# Mutating a minibinder against a DUF4298 protein

Let's begin with the surface our binder covers. It is mostly helical, with a stretch of loop, and it mixes aromatic and aliphatic side chains with polar and acidic ones. It belongs to a DUF4298 domain-containing protein from Caldilineaceae, and our sequence may represent just one domain.

Here is the target: MLDLKIVAERLDRPELEVMQQSLRAYLLREIGLIEAEIQRYRECYSVFEPEELHNLIEAGAVSPHPAWEDYLEWQNGVDAVADLHELLLSDASQK

And here is the starting minibinder, 88 residues long: MDVKEALKKWKEIIDERDEKGSVDDEEMRKFIKETIKAIEEYIRELKREIKEIGGDSEDEETERHRLERKLRRAERQLEYIKWWKRNV

Every structure and every change in binding we discuss is a computed prediction that no measurement has confirmed. We compare each mutant with the parent, meaning the best design so far.

## R76N

Binding after R76N is predicted to be weaker. In the parent, Arg76 on the binder's third helix rests against the target's Gln75, hydrogen-bonds to its Asn76 and forms a salt bridge with its Asp79. The mutant has no reliable pose, so we cannot read its contacts. Asparagine is short and neutral, however, and probably cannot do all of arginine's jobs. We keep the parent.

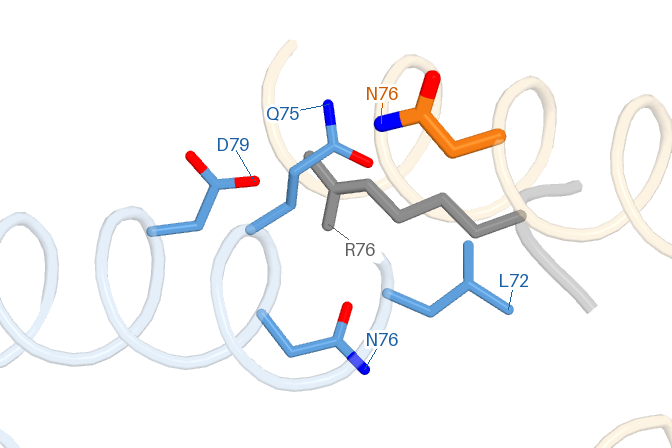
R76N, with the old side chain in gray, the new one in orange, and the target's Leu72, Gln75, Asn76 and Asp79 in blue. The close-ups each come from a single predicted structure, whose polar contacts are dashed; the text follows the consensus of the predictions, so the two can differ.

## W83Y

For the W83Y mutant, predicted affinity relative to the parent falls. The binder's Trp83, further along the third helix, lies against the target's Pro64 and Trp68. With tyrosine, the binder's placement becomes uncertain. The position is still aromatic, but a single ring may cover this patch less well than the broad indole. Trp83 stays.

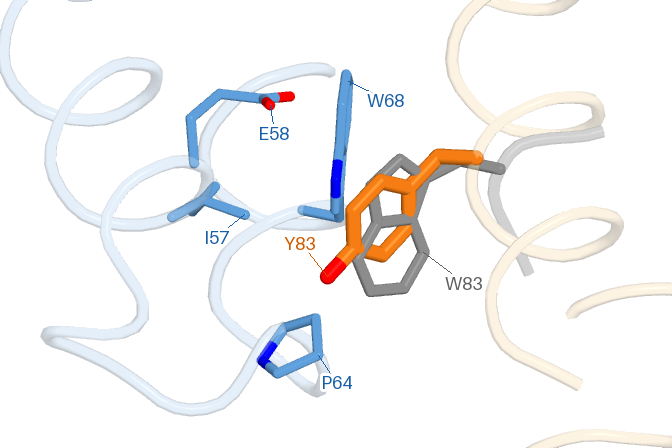
W83Y beside the target's Ile57, Glu58, Pro64 and Trp68.

## R76Y

The R76Y mutant's modelled engagement with the target fades sharply. No dependable pose emerges to replace the binder arginine's contacts with target Gln75, Asn76 and Asp79. Tyrosine is large and can hydrogen-bond, yet like asparagine it is uncharged. Together, the two mutants suggest that this site prefers a flexible, positive side chain, and we retain Arg76.

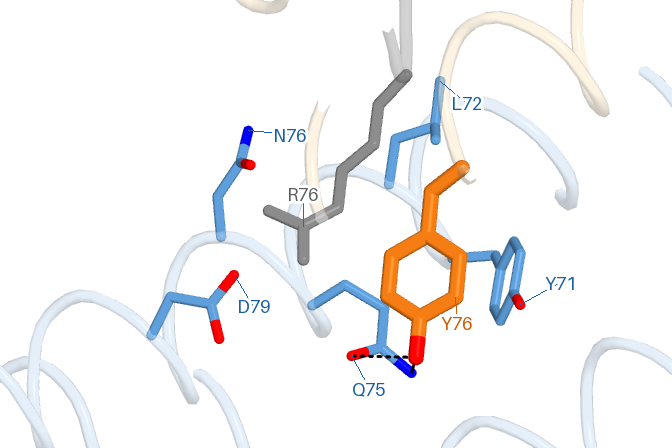
R76Y with target residues Tyr71, Leu72, Gln75, Asn76 and Asp79.

## E79A

In this binder, E79A is predicted to reduce binding. Glu79, on the binder's third helix, leans on the target's Trp68, and the alanine mutant cannot be placed with confidence. We tend to think of glutamate as just a charge, but its methylene groups can also cover an aromatic ring. Alanine may be too short for that, and we leave Glu79 in place.

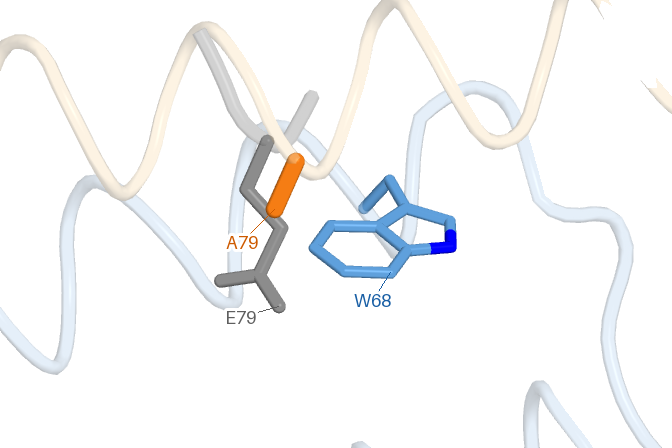
E79A next to the target's Trp68.

## W83V

With W83V introduced, the binder's computed affinity for the target drops steeply. Valine is hydrophobic, but it offers little of the surface that the binder's tryptophan lays against target Pro64 and Trp68, and the resulting pose is unreliable. Tyrosine costs less than valine here, which suggests that a large, flat side chain matters. The parent stands.

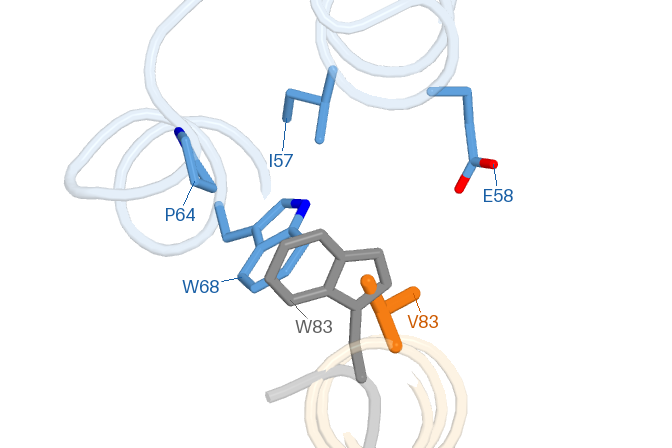
W83V among the target's Ile57, Glu58, Pro64 and Trp68.

## K11N

Binding after K11N is expected to be about the same. Position 11 sits on the binder's first helix, and neither lysine nor asparagine makes a lasting contact with the target. That probably explains why removing this charge matters so little. We do not carry the mutation forward.

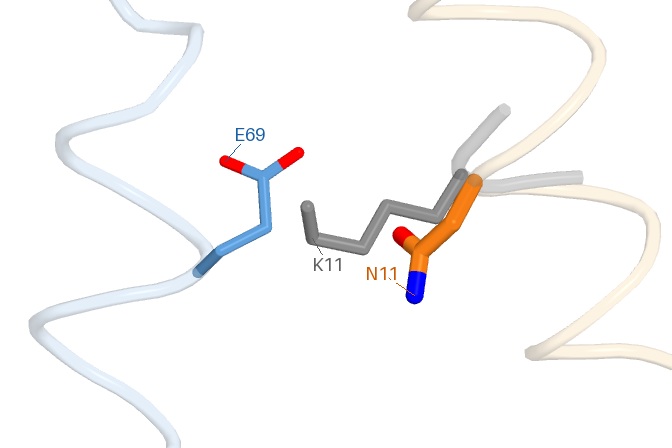
K11N shown with the target's Glu69.

## Y80L

For the Y80L mutant, predicted affinity falls far below the parent's. Tyr80, on the binder's third helix, nestles against the target's Trp68 and Leu72. Leucine yields no trustworthy pose. It keeps the hydrophobic character but gives up the flat ring and the hydroxyl, so hydrophobicity alone seems insufficient. We keep the tyrosine.

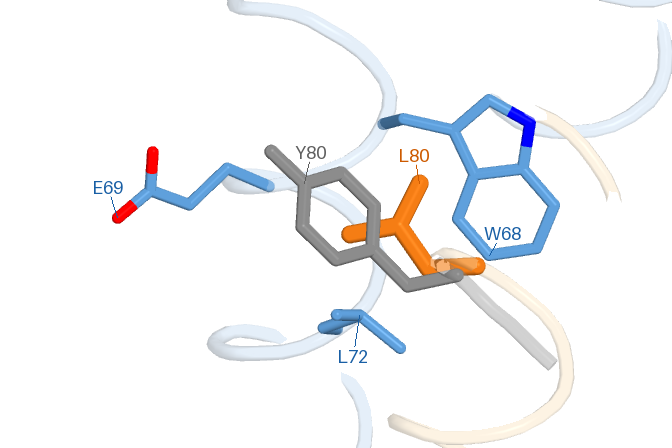
Y80L laid onto the earlier design's pose, with the target's Trp68, Glu69 and Leu72.

## H65K

The H65K mutant's modelled engagement with the target intensifies. Note that this is the binder's His65, on its third helix, since the target has a His65 too. The binder's histidine makes no steady contact, whereas lysine forms a salt bridge with the target's Glu86. A longer, reliably positive side chain appears to pick up an acid that histidine leaves unused. This mutant becomes the parent.

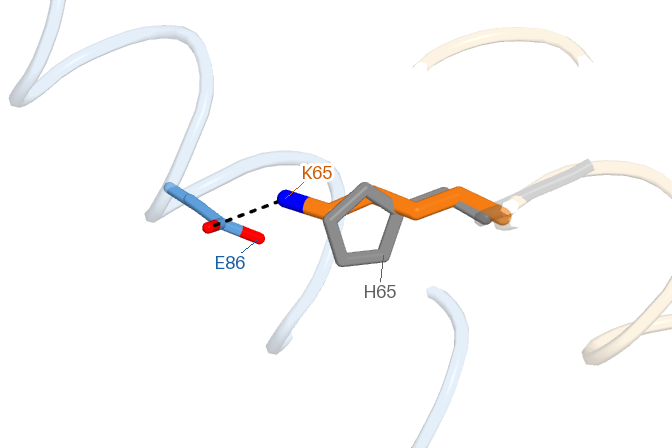
H65K alongside the target's Glu86.

## Q77N

In this binder, Q77N is predicted to boost binding. Glutamine and asparagine alike only graze the target's Leu72 from the binder's third helix. The changes appear elsewhere. The binder's Glu79 gains a hydrogen bond to target His54, while its Asp18 loses contact with target His65 and its Trp83 loses a hydrogen bond that the parent makes to target Glu58. These mixed changes do not clearly explain the result. Our parent now carries H65K and Q77N.

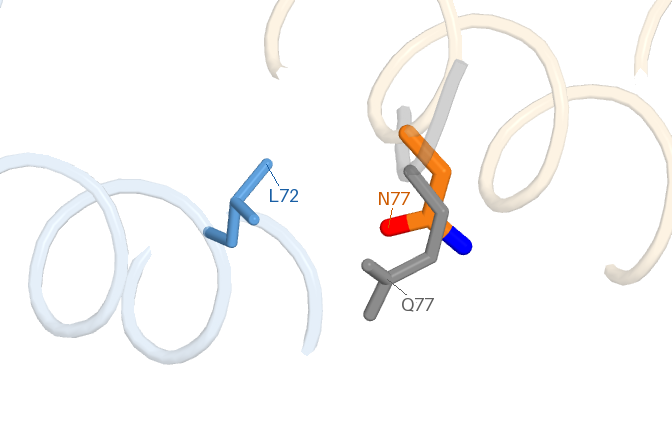
Q77N near the target's Leu72.

## Y80I

With Y80I introduced, computed affinity for the target falls a long way. In the current parent, the binder's Tyr80 touches target Trp68, Glu69 and Leu72, and also hydrogen-bonds to Glu69. The isoleucine mutant has no convincing pose. Like leucine, isoleucine offers neither a ring nor a hydroxyl, and either absence could be responsible. Tyr80 remains.

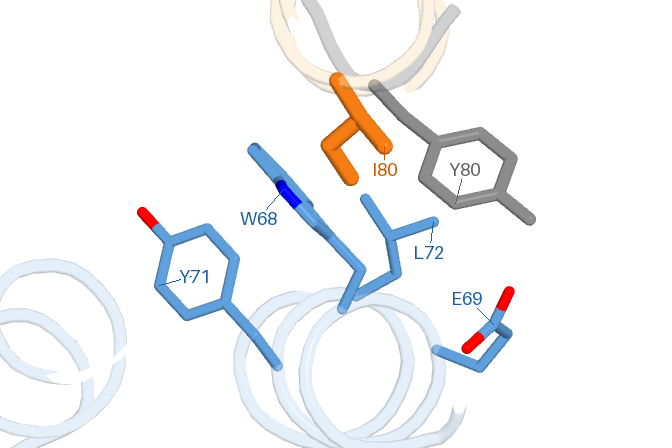
Y80I superimposed on the earlier design's pose, with target residues Trp68, Glu69, Tyr71 and Leu72.

## D15S

Binding after D15S is predicted to be essentially unchanged. Asp15, on the binder's first helix, hydrogen-bonds to His65 in the target's loop, and serine does likewise. A small neutral hydroxyl seems to serve as well as a carboxylate, so the negative charge looks dispensable. With nothing gained, we stay with aspartate.

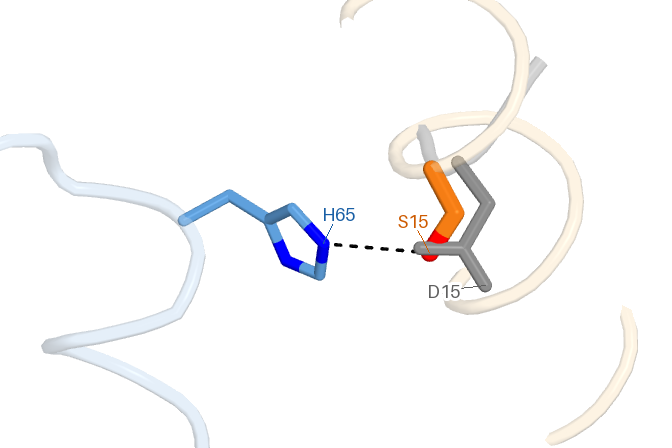
D15S beside the target's His65.

## R73L

For the R73L mutant, predicted affinity relative to the parent falls sharply. Arg73, on the binder's third helix, lies against the target's Asn76, and with leucine the pose is no longer dependable. A shorter, branched hydrocarbon may be a poor match for this polar part of the surface. We hold on to Arg73.

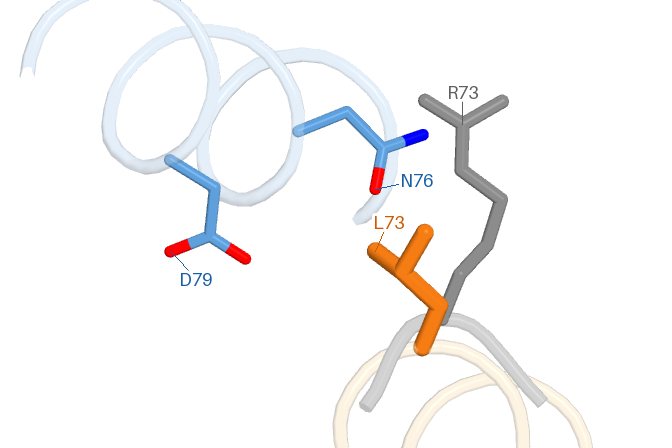
R73L with the target's Asn76 and Asp79.

## R86K

The R86K mutant's modelled engagement with the target remains about steady. Arg86, near the end of the binder's third helix, only brushes the target's Glu58. Lysine keeps the positive charge but makes no persistent contact. So marginal an interaction apparently contributes little, and the parent is unchanged.

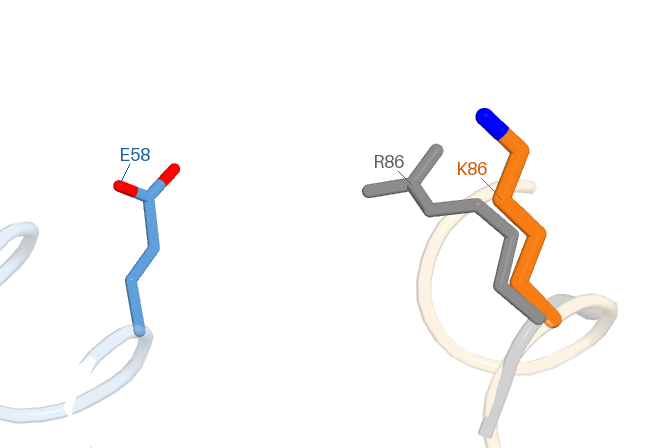
R86K shown with the target's Glu58.

## D15E

In this binder, D15E is not expected to alter binding appreciably. The binder's aspartate hydrogen-bonds to the target's His65, while the longer glutamate simply rests against it. Even that hydrogen bond, then, seems replaceable by another kind of contact. We keep Asp15.

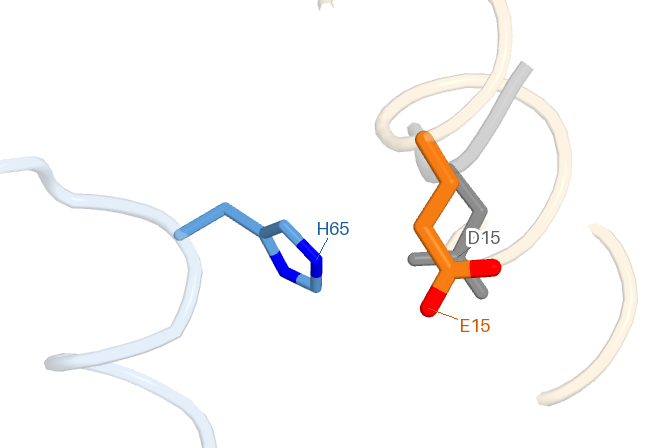
D15E next to the target's His65.

## R73M

With R73M introduced, the binder's predicted affinity drops heavily. Methionine lies against the target's Asn76 just as arginine does, so the contacts alone do not explain the loss. What leucine and methionine both lack is arginine's charged, polar tip. We may infer that it matters near the target's acidic residues, although no salt bridge from this position is seen. Arg73 stays.

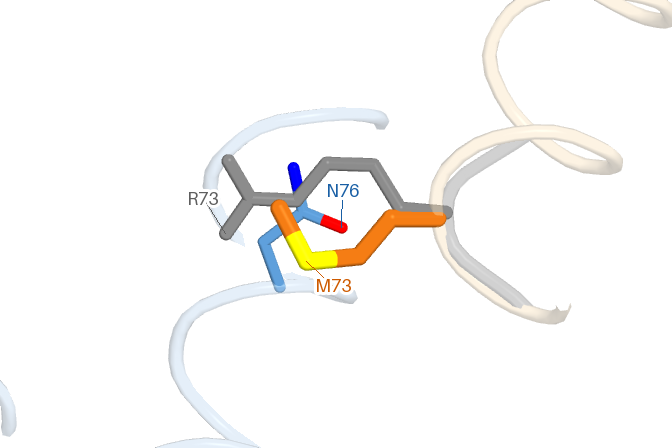
R73M against the target's Asn76.

## Y80L

Binding after Y80L, now made in the parent carrying H65K and Q77N, is predicted to be far weaker. The binder's tyrosine contacts target Trp68, Glu69 and Leu72, with a hydrogen bond to Glu69, and leucine again leaves the pose unresolved. Those two mutations evidently do not compensate for losing Tyr80, so we retain it.

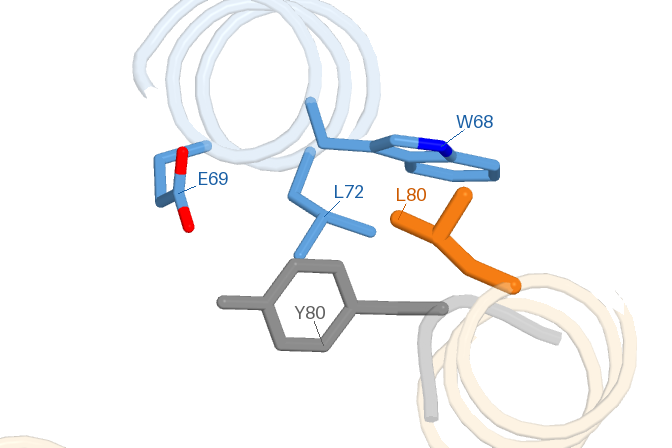
Y80L overlaid on the earlier design's pose, with the target's Trp68, Glu69 and Leu72.

## R69M

For the R69M mutant, computed affinity relative to the parent rises. Arg69, on the binder's third helix, touches the target's Asp83 and forms a salt bridge with it. Methionine settles against the target's Asp79 instead. Meanwhile, the binder's Trp83 regains its hydrogen bond to target Glu58, and its Glu79 loses the one to target His54.

Why would giving up a salt bridge help? Exposed ion pairs often contribute little, and methionine may fit better or ease the crowding of positive charges along this helix, but the contacts do not settle the question. R69M joins H65K and Q77N in the parent.

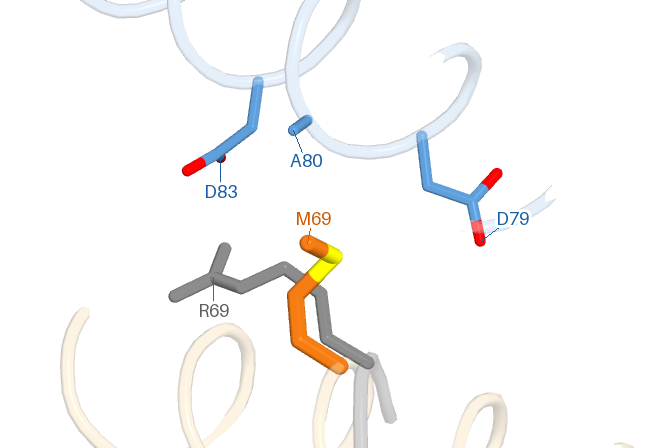
R69M with target residues Asp79, Ala80 and Asp83.

## D15Q

The D15Q mutant's modelled engagement with the target stays roughly level. Glutamine preserves the hydrogen bond to the target's His65, and the binder's Met69 picks up a contact with target Asp83, with no clear benefit. Position 15 thus appears to accept polar side chains of varied length and charge. We do not adopt the mutation.

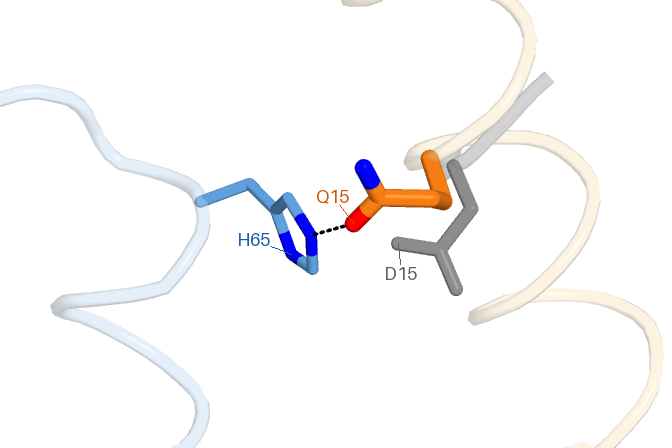
D15Q alongside the target's His65.

## What this target wants from a binder

The best design carries H65K, R69M and Q77N. It is predicted to bind far better than the starting design, and its interface is modelled with confidence.

Here is its sequence: MDVKEALKKWKEIIDERDEKGSVDDEEMRKFIKETIKAIEEYIRELKREIKEIGGDSEDEETERKRLEMKLRRAERNLEYIKWWKRNV

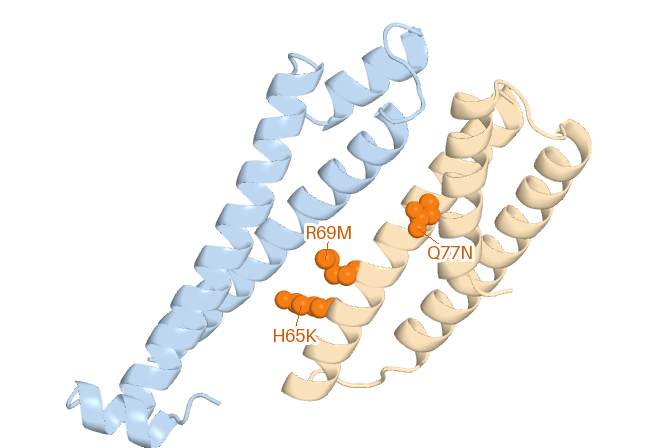
The whole final complex, with the target in pale blue, the binder in pale orange, and the side chains that differ from the start as orange spheres.

The predictions favor a binder whose third helix carries most of the interface. Toward one end, they favor large aromatics: Tyr80 against the target's Trp68, Glu69 and Leu72, and Trp83 against its Ile57, Pro64 and Trp68, with hydrogen bonds to target Glu69 and Glu58 respectively. Beside them, the binder's Glu79 appears to need enough length to reach target Trp68.

Further back along the helix, the predictions favor long, positive side chains. The binder's Arg76 pairs with target Asp79, its Arg73 lies against target Asn76, and its Lys65 reaches target Glu86. Not every acid needs a positive partner, though, since methionine is preferred to arginine at binder position 69. Asparagine is preferred to glutamine at 77, for reasons that remain unclear.

The binder's Arg72 also pairs with target Asp79, its Ile14 touches target His65, and its Trp84 touches target Pro64 and His65, but none of these is tested by mutation. Binder positions 11, 15 and 86 tolerate the polar replacements tried. What the predictions tell us to avoid is shrinking Trp83, trading Tyr80 for an aliphatic residue, trimming Glu79 to alanine, or putting an uncharged side chain in place of Arg73 or Arg76.